Student: An arginine juts from a helix at this site, right beside another. The target is a bacterial ATPase: MKRESWRGSEQWPGHDDGENPNSPYYEKRKYPEPTVCSDCGLVYHKGHWANSQIAPPHSSKEKCPACRRVADRNPGGVVILQGKYLNAHESEILNVAKNQEKLANEHRPLQRIMWTKNNADALEIAVTNFHLARRIGEAIHHAHKGEFEVKYSEGDRFARVYWRREA

The starting minibinder has 63 residues: QRRYRNYTEDEYEDAFDRLFRFAERNGLQDEFQKLVFAMVEIPEDDYDELVELLYEFYEKYRQ

Tutor: That is the target's R135, next to R134. All structures and binding outcomes here are computational estimates, and none has been measured.

Student: What would you expect from E59->Q, in the binder's third helix?

Tutor: The starting design has no reliable pose, so E59's partners are unknown. Expect roughly unchanged binding. Removing the charge leaves the pose unresolved.

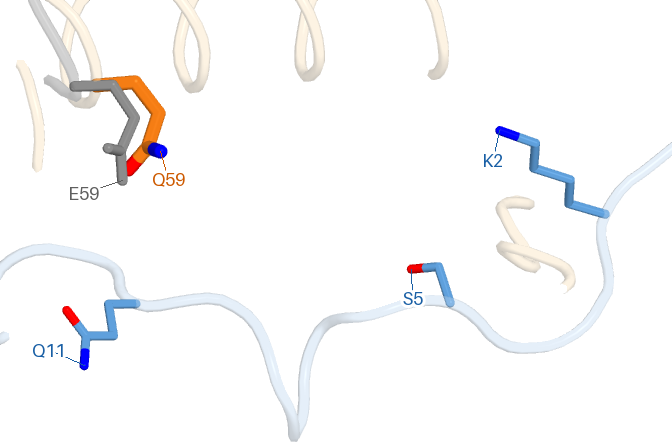
E59->Q near target K2, S5 and Q11, with the old side chain gray, the new one orange and target residues blue. In every panel, a dashed line is a polar contact in that particular model; the text goes by what most predictions agree on, which may be fewer bonds.

Student: Is F32->S, in helix 2, a gain or a loss?

Tutor: Seemingly a loss in predicted binding. Neither version docks convincingly, so contacts cannot explain it.

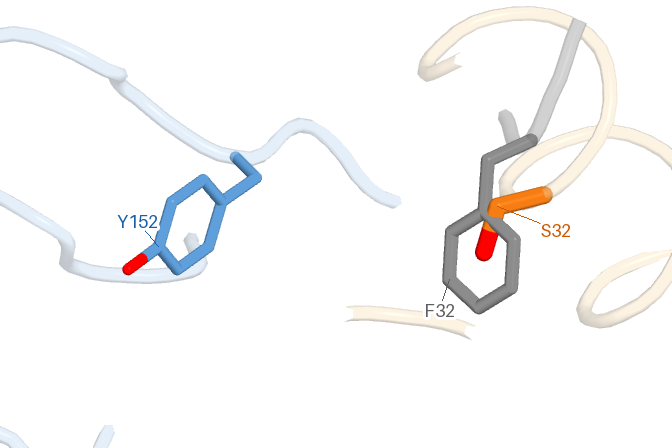
F32->S beside target Y152.

Student: If helix 1 acquires D17->E and E24->K, which way does binding move?

Tutor: Downward, the predictions suggest. The pose stays uncertain, and neither mutation can be blamed alone.

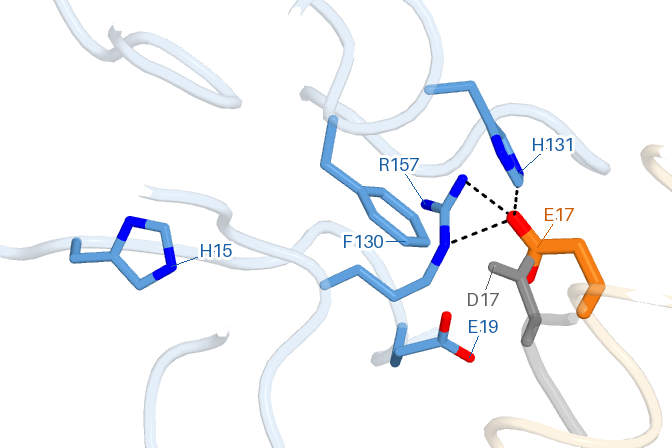
D17->E with target H15, E19, F130, H131 and R157.

Student: How do the loop mutations R3->H and Y7->F look?

Tutor: Unremarkable, with modelled binding about unchanged and still no trustworthy placement.

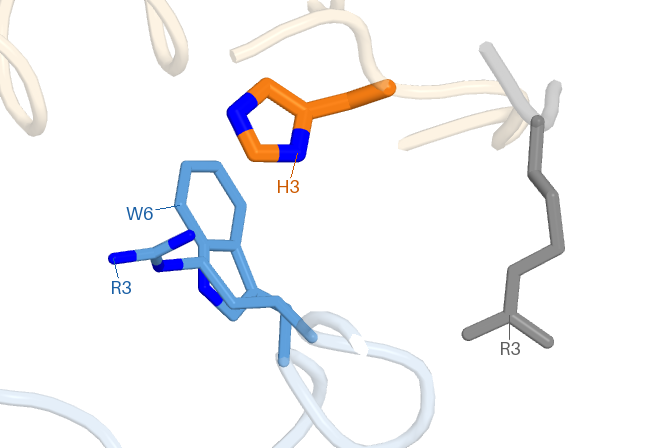
R3->H near target R3 and W6, with the old binder laid onto the new pose.

Student: What's the likely effect of Y7->D with D17->E?

Tutor: No real change is predicted, and the contacts of both remain unknown.

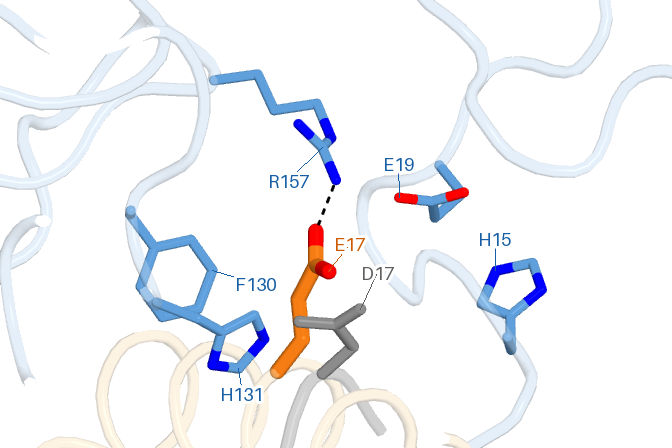
D17->E among target H15, E19, F130, H131 and R157.

Student: With Q29->E and V36->I in helix 2, plus E52->D in helix 3, does the binder hold on differently?

Tutor: Not really; the computed hold is much as before. E29 lies against target Y152, I36 meets target V150 and D52 grazes target R3, without evident benefit.

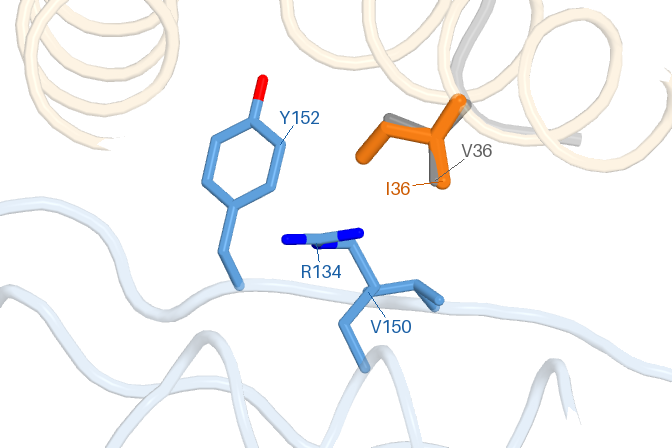
V36->I with target R134, V150 and Y152.

Student: What would you expect from R25->F in helix 1 and Y55->D in helix 3?

Tutor: Expect about the same binding. Neither new side chain settles against the target. The starting design remains the parent sequence, the one each variant is built on.

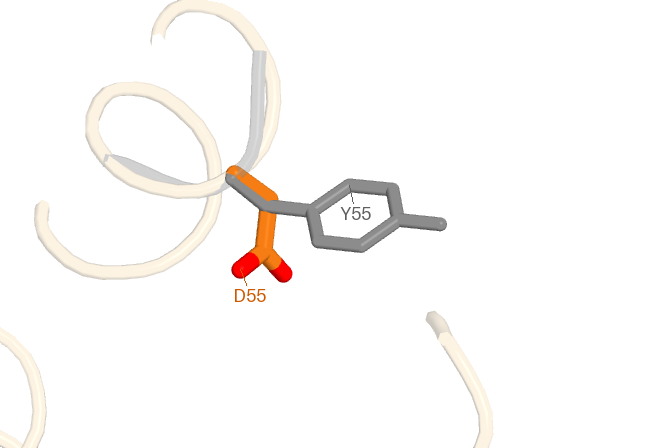
Y55->D, with the old binder laid onto the new pose and no target residue close enough to draw.

Student: Is Y12->E, in helix 1, a gain or a loss?

Tutor: Seemingly a gain in predicted binding, and this becomes the parent sequence. E12 forms salt bridges with target R134 and R135. A carboxylate plausibly suits these positive charges, though shedding the bulky ring may also help.

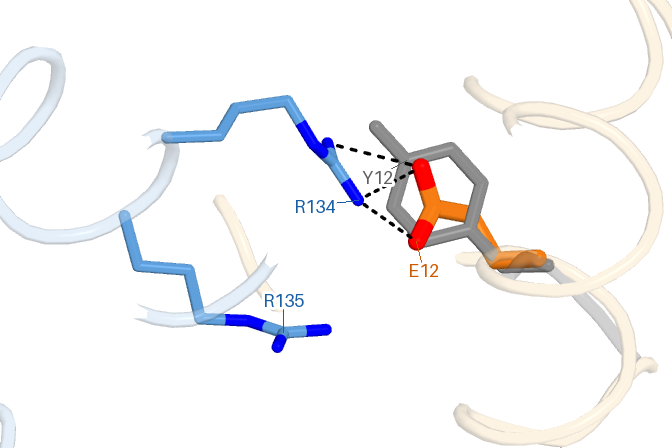
Y12->E beside target R134 and R135.

Student: The binder's loop residue E44 has no lasting partner. Where does E44->I move binding?

Tutor: Probably nowhere; the prediction stays flat. I44 leans on target R135 and the pose shifts, but the mutation is not kept.

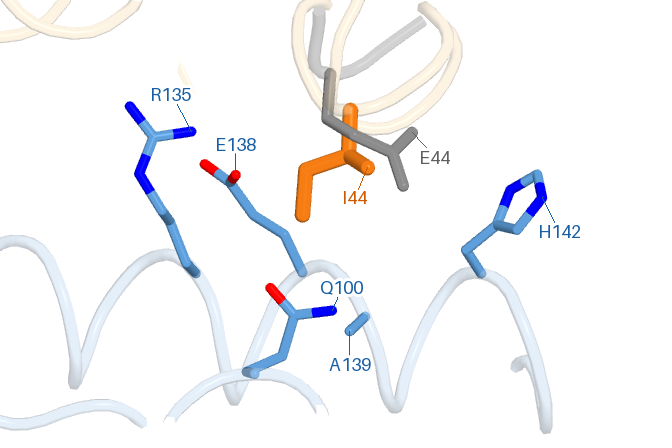
E44->I with target Q100, R135, E138, A139 and H142.

Student: In helix 1, E13 forms salt bridges with target R108 and R135, hydrogen-bonds to Q111 and rests against H131 and R135. How does E13->L look?

Tutor: Very poor; computed binding deteriorates sharply, and the pose becomes unreliable. Leucine's side chain offers neither charge nor hydrogen bonds, so this polar network probably anchors the binder. E13 stays.

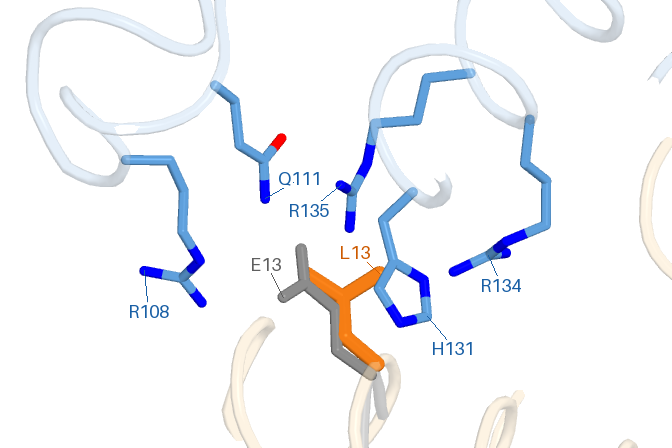
E13->L laid onto the earlier pose, with target R108, Q111, H131, R134 and R135.

Student: Neither Q29 in helix 2 nor Y58 in helix 3 consistently reaches the target. What's the likely effect of Q29->L with Y58->W?

Tutor: A large predicted gain, and both enter the parent sequence. L29 rests against target E154. W58 lies along target Q11, W12 and P13, hydrogen-bonding to Q11's backbone. Elsewhere, binder D17 trades a close like charge, target E19, for a salt bridge with R157, while binder Q33 loses contact with target E149 and V150. Added packing and better charge pairing may explain it, but neither mutation earns sole credit.

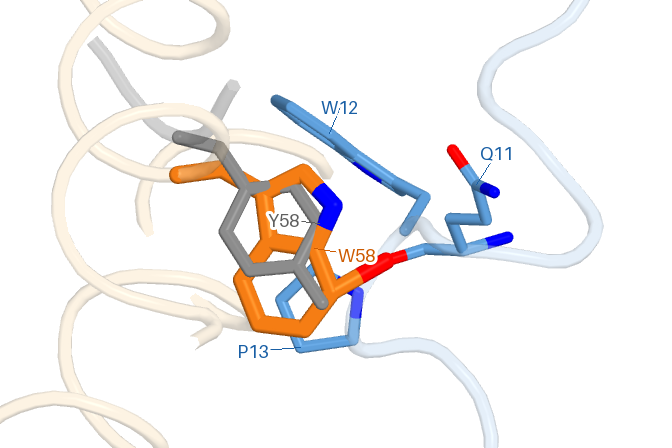
Y58->W with target Q11, W12 and P13.

Student: Binder E11 pairs with target R3, E12 with target R134 and R135, and R62 hydrogen-bonds to target Q11. Do E11->Q, E12->Y and R62->S together change the hold?

Tutor: Yes, it is predicted to loosen, so they are dropped. Q11 and S62 on the binder lack steady partners, while Y12 touches and hydrogen-bonds to target R134. Lost salt bridges or the returning ring could be responsible.

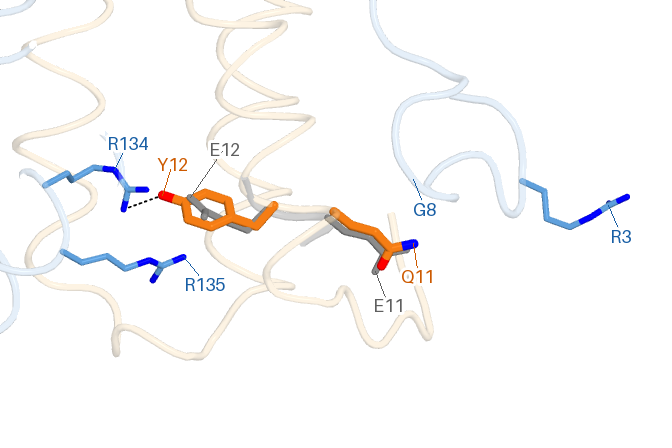
E12->Y and E11->Q with target R3, G8, R134 and R135.

Student: Binder E24 hydrogen-bonds to target G155's backbone, E44 now bonds to target H142, and Y55 touches target W6 and W12. What would you expect from E24->V, E44->M and Y55->F?

Tutor: Expect stronger binding, probably; all three join the parent sequence. V24 meets target E154, M44 stretches across target R135, E138, A139 and H142, and F55 keeps target W12. Nonpolar packing may outweigh the lost hydrogen bonds, though the shares are unknown, and isoleucine at 44 alone brings no predicted gain.

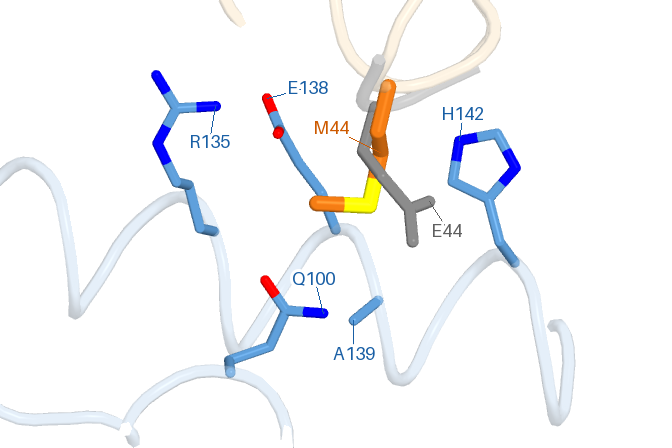
E44->M with target Q100, R135, E138, A139 and H142.

Student: W58 has that packing and backbone bond along target Q11 to P13. Is W58->Y a gain or a loss?

Tutor: Seemingly neither; a computed wash, so W58 stays. Y58 touches target W12 and P13 without the bond. Either ring apparently serves, hinting that L29 matters in the earlier paired gain.

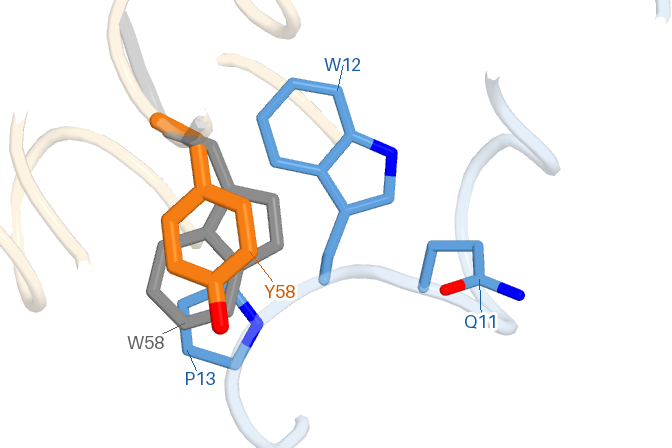
W58->Y with target Q11, W12 and P13.

Student: In helix 1, R18 contacts target W12 and H15, hydrogen-bonding to H15 and P13's backbone. Which way does R18->I move binding?

Tutor: Probably nowhere, by the predictions. I18 touches only target P13, so those bonds seem dispensable. The parent sequence keeps R18.

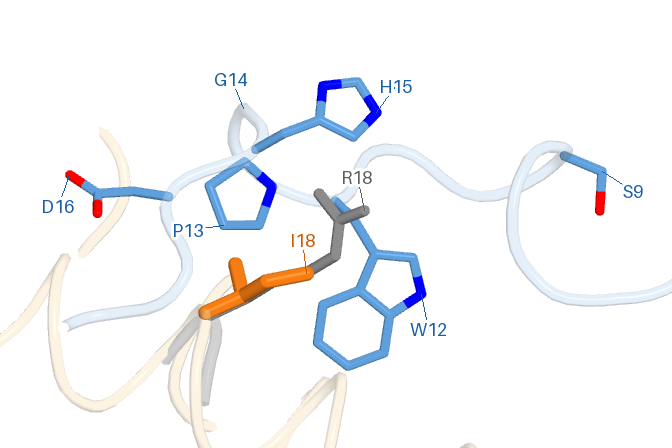
R18->I near target W12, P13 and H15.

Student: The binder's loop residue N6 brushes target M1, K2 and R3, and E12 still bridges the arginine pair. How does N6->Q with E12->S look?

Tutor: Unremarkable, with expected binding about unchanged, and neither is kept. Both new residues lack stable target contacts. The earlier gain at 12 may therefore owe more to removing tyrosine than to adding charge.

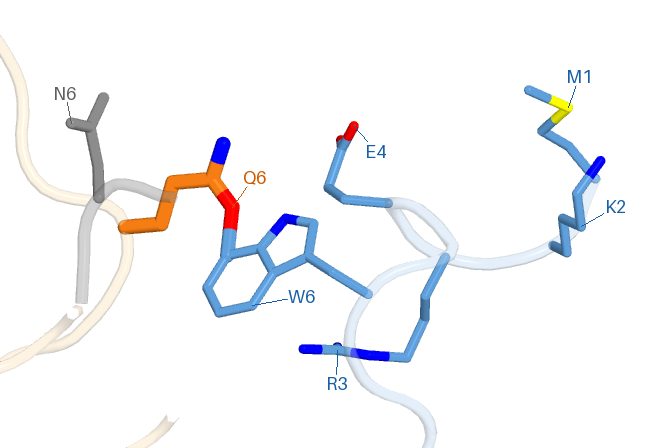
N6->Q with target M1, K2, R3, E4 and W6.

Student: F16, in helix 1, nestles among target F130, H131, R134 and Y152. What's the likely effect of F16->A?

Tutor: Likely a large loss in modelled binding, so F16 stays. A16 only skims target H131 and R134. A methyl group presumably leaves this largely aromatic pocket unfilled.

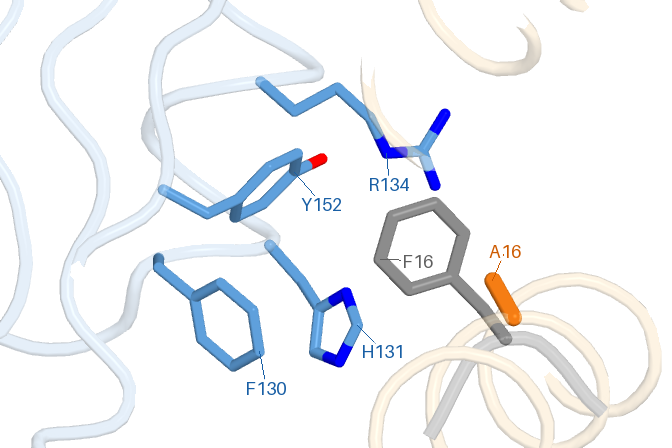
F16->A with target F130, H131, R134 and Y152.

Student: Which design comes out best overall?

Tutor: The one carrying Y12->E, E24->V, Q29->L, E44->M, Y55->F and Y58->W, predicted to bind far better than the start, with a well-defined interface: QRRYRNYTEDEEEDAFDRLFRFAVRNGLLDEFQKLVFAMVEIPMDDYDELVELLFEFWEKYRQ

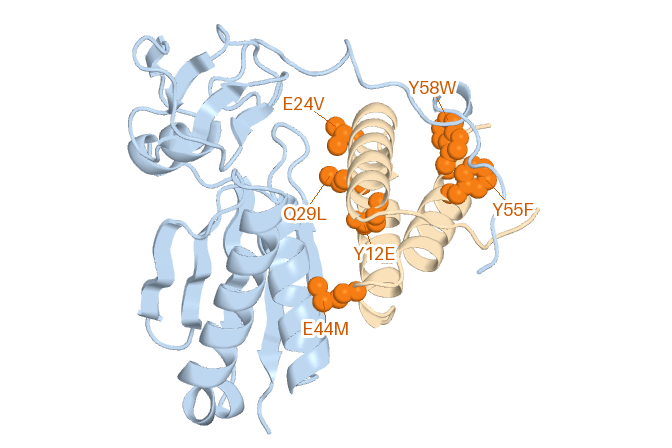
The final complex, with the target pale blue, the binder pale orange and side chains that differ from the start as orange spheres.

Student: So what does this target want from a binder?

Tutor: The predictions most clearly favor two anchors on binder helix 1: glutamate at 13, facing target R108, Q111 and R135, and phenylalanine at 16, amid target F130, H131, R134 and Y152.

Around them, on evidence from grouped mutations, they favor nonpolar side chains: 24 and 29 against target E154, 44 along the target helix from R135 to H142, and rings at 55 and 58 beside target W12. Position 58 accepts tryptophan or tyrosine, 18 tolerates isoleucine, and 12 appears to take glutamate or serine.

They disfavor tyrosine at 12, serine at 32 and, above all, trading the charge at 13 for leucine or shrinking the ring at 16 to alanine.